Biochemist: The target is a SnoaL-like domain-containing protein from Gammaproteobacteria: MKKLIMICCVFSAVSCTVNNEDDLNKFEIQKLYRLYVNDFIANDFESIASYFDTPVELKSFNDIAETNEDVIRFFKDFKANIQEGYAYSVIDYISVTNINDDTYLLCADYSRFDNNDKLLFEGRTHYVYINTSDGWKINSLEPKDRSTDVPCVLK

The starting design is a 94-residue minibinder: NNINYAFESMTLEEIEEAFEEAMEKGPESALNFFIQLAIKIQDEPDMERKEEKSELALELLDRVPPEDLDPELRAIFKESFEDNLKYARRQLAQ

Folding the sequences together gives this model.
Amino acid sequence: MKKLIMICCVFSAVSCTVNNEDDLNKFEIQKLYRLYVNDFIANDFESIASYFDTPVELKSFNDIAETNEDVIRFFKDFKANIQEGYAYSVIDYISVTNINDDTYLLCADYSRFDNNDKLLFEGRTHYVYINTSDGWKINSLEPKDRSTDVPCVLK
Amino acid sequence: NNINYAFESMTLEEIEEAFEEAMEKGPESALNFFIQLAIKIQDEPDMERKEEKSELALELLDRVPPEDLDPELRAIFKESFEDNLKYARRQLAQ
């Protein structure tokens, strides 16, 4: 059943009809993820931290980043040790799945390349997005083994 | 913008026709079109269809006047279609 939200709208309103709140949430979360990846490519560590809700669980790193400064430090260290020659990422696939009213799981398959378009790494990561007063934020990050773990394509 | 598109079963010609109709209805209808197109291309399991639809999506996005689509959203759609195109081409080259 299609939900029509009649938040209209005052003058410039809207065809504010929202086809599905779930679809709009999935789109917003994918948009935020793409912005995060762009800031990751650009080494904009302050902007990277803004996508996270701290304390955030950094699974497989056996760590919790308690503050934005901790997130910044984590990503600075990660980028310092990233594949040699890293220049950019391509998002190969994203799936976004609703877990409950305030939580979505984003599974991303991505590939990292150098400046000559040479493939350096193929990765998979799970991100848990939660709805906060400041919008959707990452509350958990867990790298997966793209060759052996459950694929993002789970319909 | 209550239209649900069945992009997974539409031909390239049908997609282009749907684009023209969405543009005629206005910017909000066009936005709904691109949101659904991006999602359905992302979910396309056939790499030849994903490549073709991504190429068309980039062409259609270029036809949207600058004033009809927020620059940040335009960049996000472009990135999505380009990534899907690159991925599909890599898979087809294997």

How does it sit?

Structural biologist: Every structure and outcome here is a computed prediction, untested by experiment. The binder presents helices 2 and 4. Binder Ile35, Leu73 and Phe77 gather around Phe27 on the target's helical surface, while binder Ile76 lies against target Lys31, Arg34 and Leu35. Binder Gln42, Asp83, Tyr87 and Arg90 meet a target strand, from Val90 to Ile94.

Biochemist: Call that the reference until something beats it. Would mutating binder Glu72 to Phe improve it?

Structural biologist: No, a predicted setback. Glu72, on helix 4, only grazes target Leu35, whereas Phe rests against both Leu35 and Lys31. But the binder shifts, and its Gln42, Ile76 and Asp83 each lose some packing, apparently outweighing the local gain.

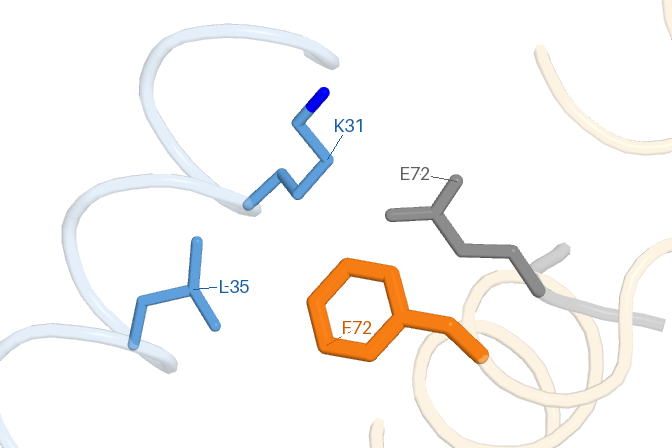
Glu72 to Phe, with the old side chain gray, the new one orange, and target Lys31 and Leu35 blue. Each close-up shows one of several predicted models, with close polar atoms joined by dashes; the text goes by what most predictions agree on, which may be fewer bonds.

Biochemist: Would ordering Asp43 to Trp give me a better binder?

Structural biologist: No, a worse one, as modelled. Asp43, on helix 2, brushes target Tyr93 and Ile94. Despite its bulk, Trp merely skims target Ile94, Ser95 and Val96, and the altered pose costs binder Ile76 its packing against target Arg34.

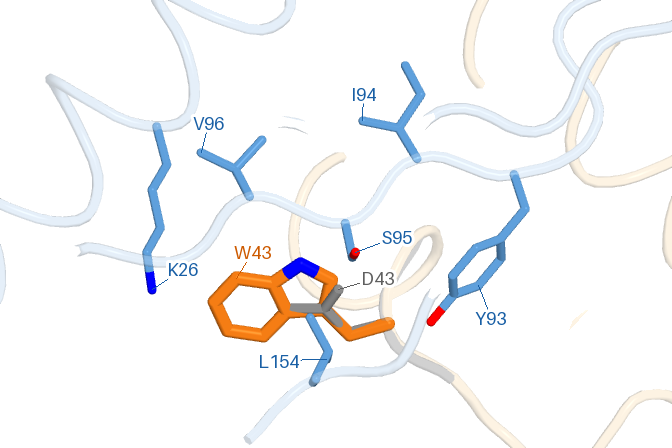
Asp43 to Trp near target Tyr93 through Val96, with the old binder overlaid on the new pose.

Biochemist: Does Tyr87 to Arg weaken or strengthen the grip?

Structural biologist: It greatly weakens the predicted grip. Tyr87, on helix 4, lies against target Asp92. Arg might seem a natural partner for that acid, but no reliable pose emerges. Perhaps the ring supplies a shape that a flexible cation cannot.

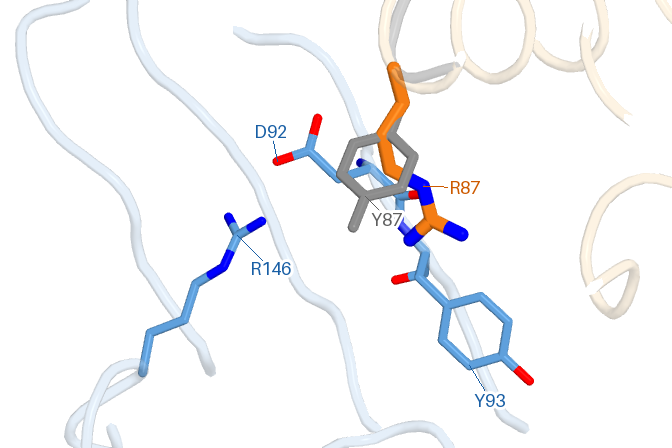
Tyr87 to Arg, overlaid on the earlier pose near target Asp92, Tyr93 and Arg146.

Biochemist: Would swapping the reference for the Glu28 to Leu design improve things?

Structural biologist: No, it's a lateral change in the predictions. Neither side chain at this helix 2 position steadily touches the target. As the pose adjusts, binder Ile39 gains target Lys26 and Phe27, while binder Gln42 loses target Tyr93. The reference stays.

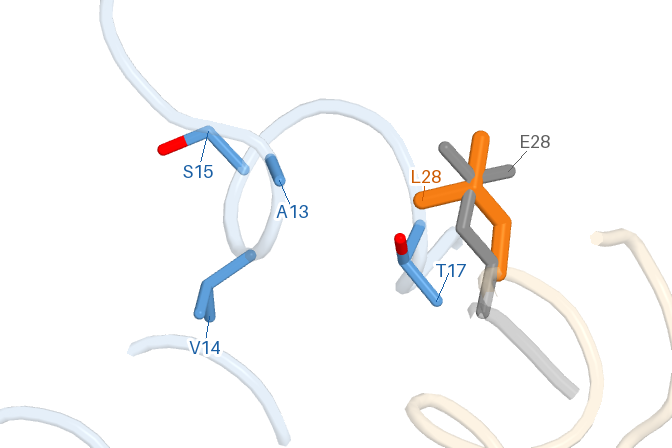
Glu28 to Leu with target Ala13, Val14, Ser15 and Thr17.

Biochemist: Would Asp43 to Trp, Glu72 to Tyr and Lys86 to Ser together make a better binder?

Structural biologist: No, a far worse one is expected. The original residues make only glancing contact, Lys86 with target Tyr88 and Val90. This design cannot be placed with confidence, so contacts don't explain the drop.

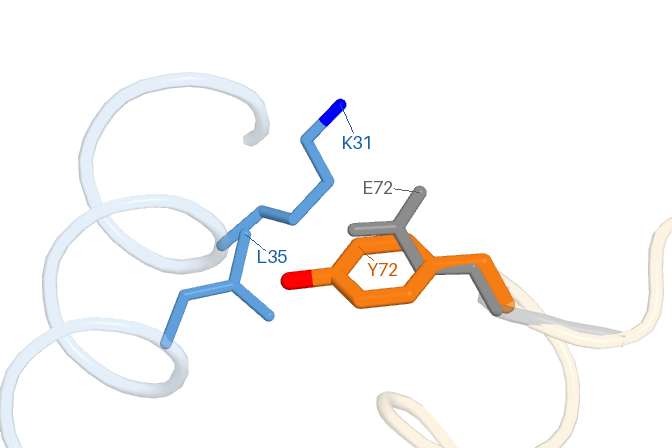
Glu72 to Tyr, overlaid on the earlier pose near target Lys31 and Leu35.

Biochemist: Does Ser80 to Lys loosen or tighten the hold?

Structural biologist: It loosens the modelled hold sharply, leaving no dependable pose. Ser80 sits amid helix 4's binding face, just brushing target Arg34. Lys probably crowds that space and brings positive charge beside the arginine.

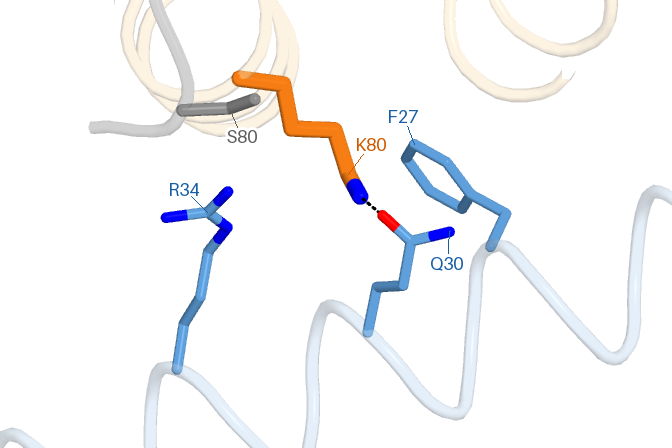
Ser80 to Lys with target Phe27, Gln30 and Arg34.

Biochemist: Would Glu28 to Met, Asp43 to Glu and Tyr87 to Arg improve on the reference?

Structural biologist: No, a large predicted setback, with the placement uncertain. Replacing the ring beside target Asp92 with Arg is similarly damaging alone, so it may be responsible. That says little about the other mutations.

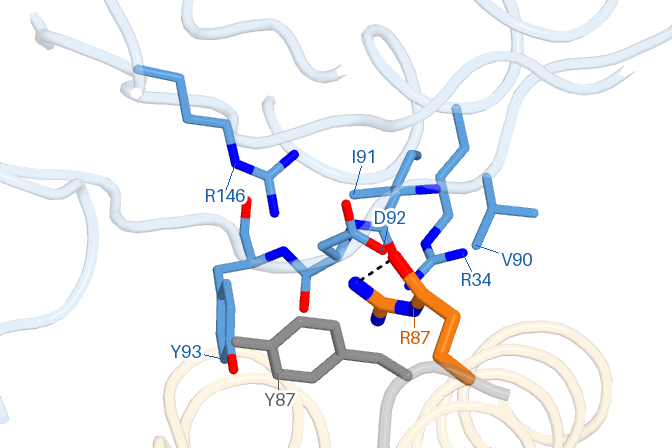
Tyr87 to Arg with target Arg34, Asp92, Tyr93 and Arg146.

Biochemist: Would ordering Ile76 to Met, Glu79 to Asn and Arg90 to Tyr get me a better binder?

Structural biologist: No, it's computed to be much worse, without a trustworthy pose. In the reference, Ile76 fits against the target's helix, Glu79 hydrogen-bonds to target Asn38, and Arg90 pairs with target Asp92. Tyr cannot keep that salt bridge, but any of these helix 4 mutations could contribute.

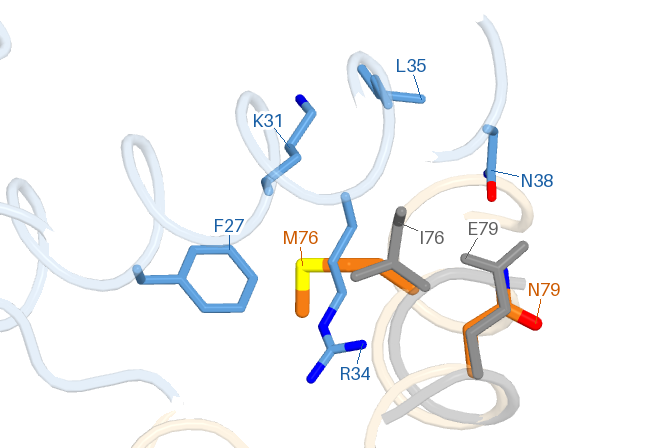
Ile76 to Met and Glu79 to Asn with target Lys31, Arg34, Leu35 and Asn38.

Biochemist: Do Glu28 to Gln, Asn32 to Thr and Asp43 to Tyr weaken or strengthen the grip?

Structural biologist: They're predicted to weaken it. Along helix 2, Gln28 and Thr32 newly graze target Ser15 and Thr17. Tyr43 goes beyond Asp's light contact to lean on target Ser95 and hydrogen-bond to the Val96 backbone. These added contacts leave the decline unexplained.

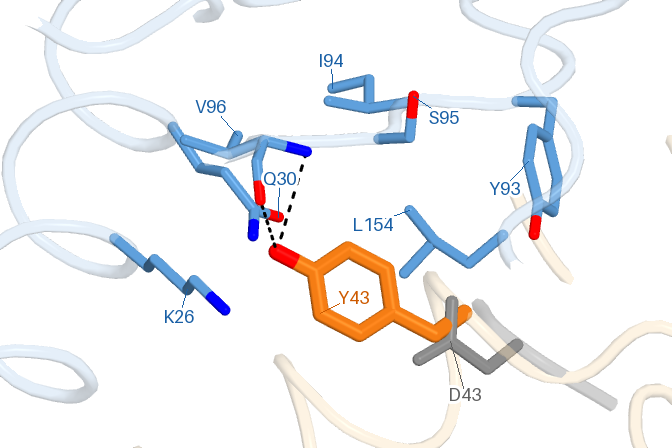
Asp43 to Tyr with target Tyr93 through Val96.

Biochemist: Would adopting Asn2 to Tyr, Glu28 to Tyr and Tyr87 to Arg be an improvement?

Structural biologist: No, a major modelled setback, with no settled pose. Binder Asn2, in a loop, and Glu28 have no steady target contacts to lose. Suspicion again falls on Arg87 replacing the ring beside target Asp92.

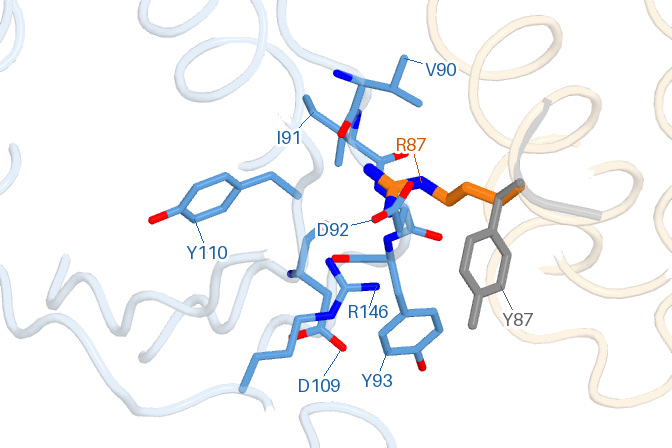
Tyr87 to Arg, overlaid on the earlier pose near target Val90 through Tyr93.

Biochemist: Would Ile35 to Val, Gln42 to Glu and Met47 to Pro give me a better binder?

Structural biologist: No, a far worse one is predicted, and its placement is unclear. Val shortens a side chain touching target Phe27, and Glu adds charge beside target Tyr93 and Ile94. Met47 doesn't consistently reach the target, but Pro could distort helix 3. The effects can't be separated.

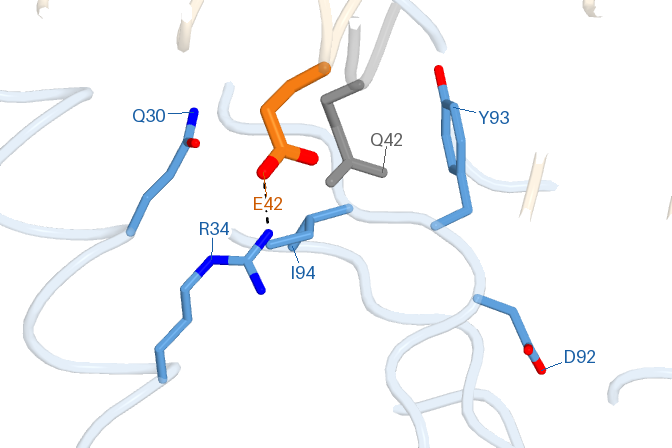
Gln42 to Glu with target Gln30, Tyr93 and Ile94.

Biochemist: What do Glu79 to Met, Asp83 to Val and Arg90 to Asp do to the grip?

Structural biologist: They weaken the computed grip. Met79 trades a hydrogen bond to target Asn38 for packing against Arg34. Val83 gives up Asp's salt bridge to target Arg34 and hydrogen bond to the Ile91 backbone. Asp90 loses Arg's partners, including target Asp92. The binder shifts and its Lys40 pairs with target Asp23, seemingly too little compensation.

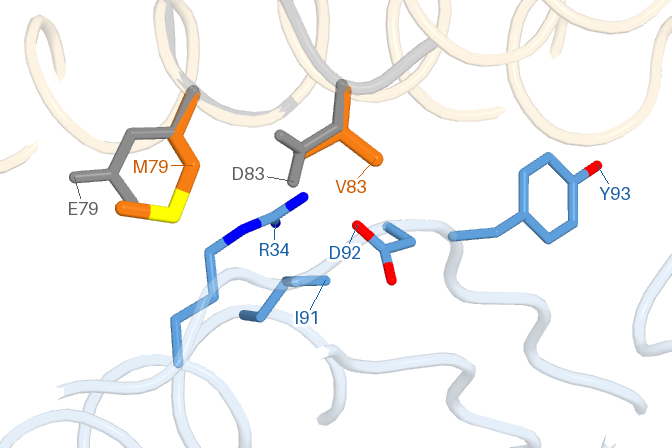
Asp83 to Val and Glu79 to Met near target Arg34 and Ile91, with the old binder overlaid on the new pose.

Biochemist: Would Asp43 to Glu alone improve on the reference?

Structural biologist: Yes, a large predicted improvement, making this the new reference. Glu keeps the charge and reaches further, though it only skims target Ile94, Ser95, Val96 and Val153. The benefit may come from the accompanying shift, which sets binder Ile39 against target Phe27 and binder Glu79 against target Arg34.

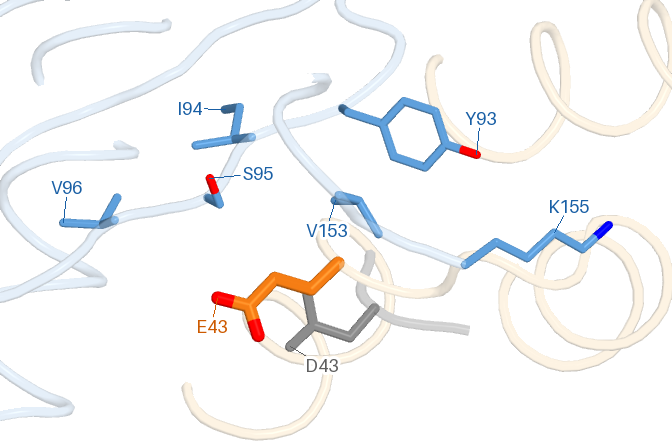
Asp43 to Glu with target Ile94, Ser95, Val96 and Val153.

Biochemist: Would ordering Asn32 to His, Glu43 to Asp and Ile76 to Thr give me a better binder?

Structural biologist: No, a much worse one, as modelled. His32 settles against target Asn20 and Asp43 makes a backbone hydrogen bond with target Tyr93, while the smaller, polar Thr76 trades target Arg34 and Leu35 for Phe27. Binder Ile39 loses target Phe27. Undoing Glu43 probably contributes.

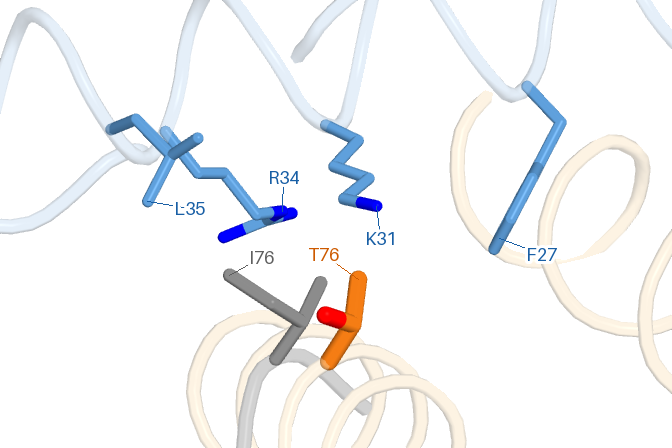
Ile76 to Thr with target Phe27, Lys31, Arg34 and Leu35.

Biochemist: Do Gln42 to Arg, Tyr87 to Phe and Arg90 to Gln loosen or tighten the hold?

Structural biologist: They loosen the predicted hold severely, with no convincing pose. Arg adds bulk and charge by target Ile94, Phe removes a hydroxyl from the ring touching target Asp92 and Tyr93, and Gln cannot salt-bridge to Asp92. No single cause is isolated.

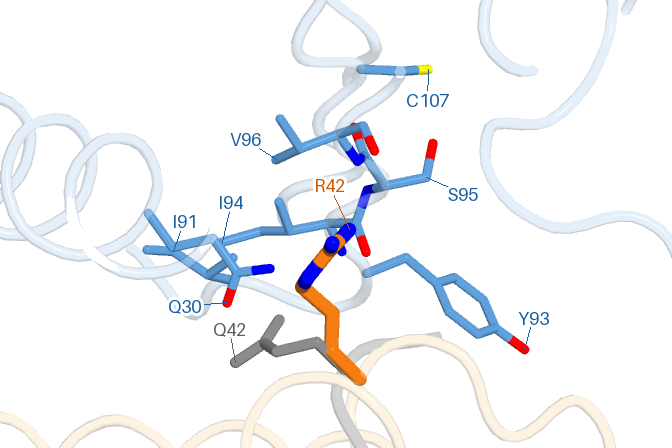
Gln42 to Arg, overlaid on the earlier pose near target Gln30, Tyr93 and Ile94.

Biochemist: Would Met47 to Trp, Ile76 to Glu and Arg90 to Trp improve the reference?

Structural biologist: No, a computed setback. Trp47 extends Met's contact with target Tyr93 to Asp92. Glu76 pairs with target Lys31 but approaches the target's like-charged Glu28. Trp90 keeps target Phe113 while losing the bonds to Asp92 and Ser111. Binder Ile35 and Leu73 also slip off target Phe27.

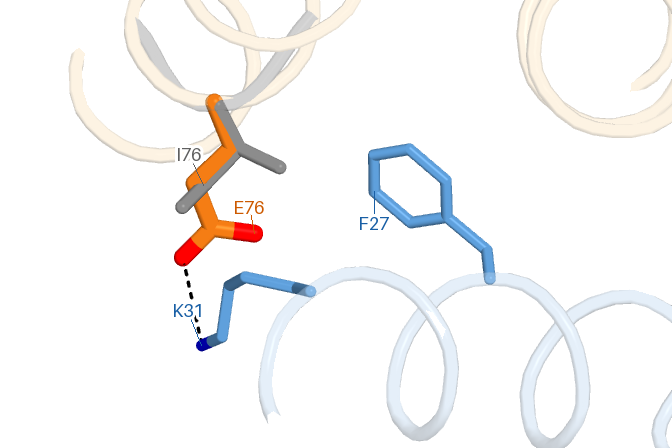
Ile76 to Glu near target Phe27 and Lys31, with the old binder overlaid on the new pose.

Biochemist: Would Ala6 to Asp, Ser54 to Ala and Lys86 to Arg give me a better binder?

Structural biologist: Yes, a better one is predicted, and it becomes the reference. Positions 6, in a loop, and 54, on helix 3, make no lasting contact with the target before or after. Lys86 rests on target Val90, whereas Arg hydrogen-bonds to the target's Ile91 backbone, as binder Asp83 stops doing so. Binder Ile39, Gln42 and Ile76 gain target Lys26, Gln30 and Phe27, respectively. Arg86 plausibly helps, but the credit can't be divided.

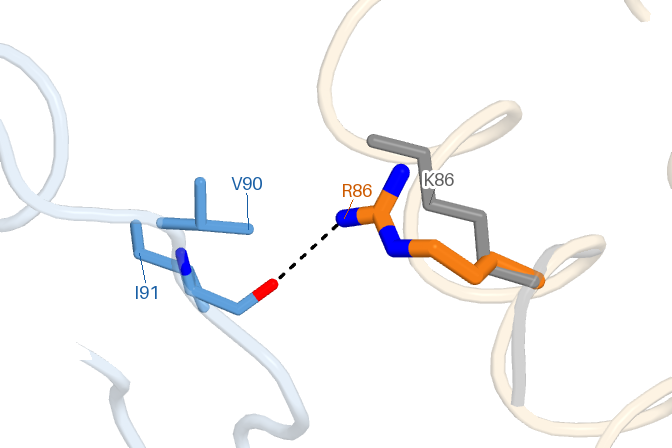
Lys86 to Arg near target Val90 and Ile91, with the old binder overlaid on the new pose.

Biochemist: Which design is best overall?

Structural biologist: That one, predicted to be far better than the start. It carries Ala6 to Asp, Asp43 to Glu, Ser54 to Ala and Lys86 to Arg: NNINYDFESMTLEEIEEAFEEAMEKGPESALNFFIQLAIKIQEEPDMERKEEKAELALELLDRVPPEDLDPELRAIFKESFEDNLRYARRQLAQ

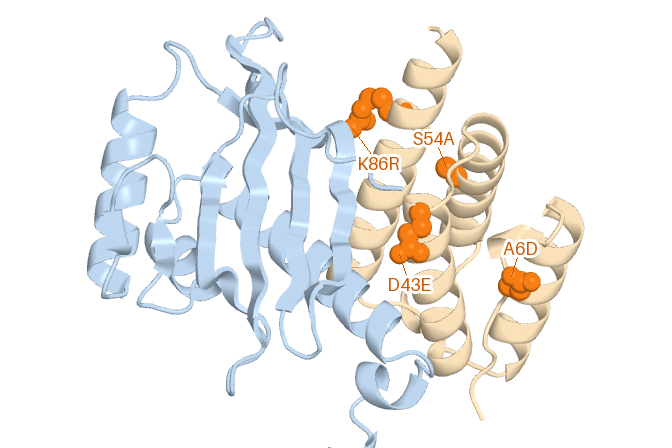
The final complex, with the target pale blue, the binder pale orange and the mutated side chains as orange spheres.

Biochemist: What does this target want from a binder?

Structural biologist: The predictions favor hydrophobic side chains around target Phe27, supplied by binder Ile35, Ile39, Leu73, Ile76 and Phe77. They favor acids facing the target's bases: in the final design, binder Glu79 and Asp83 pair with target Arg34, and binder Glu43 with target Lys26. Neutral, polar binder Gln42 and Ser80 hydrogen-bond to target Gln30. Along the target strand, binder Arg86 and Arg90 bond to the backbone, while binder Tyr87 lies against target Tyr93.

They disfavor Lys at binder position 80, Arg at 87 and aromatics at 43 or 72. Replacing Ile76 or Arg90 also fares poorly, though only combinations test that. A new local contact seems worth little if the binder sacrifices its existing packing to make it.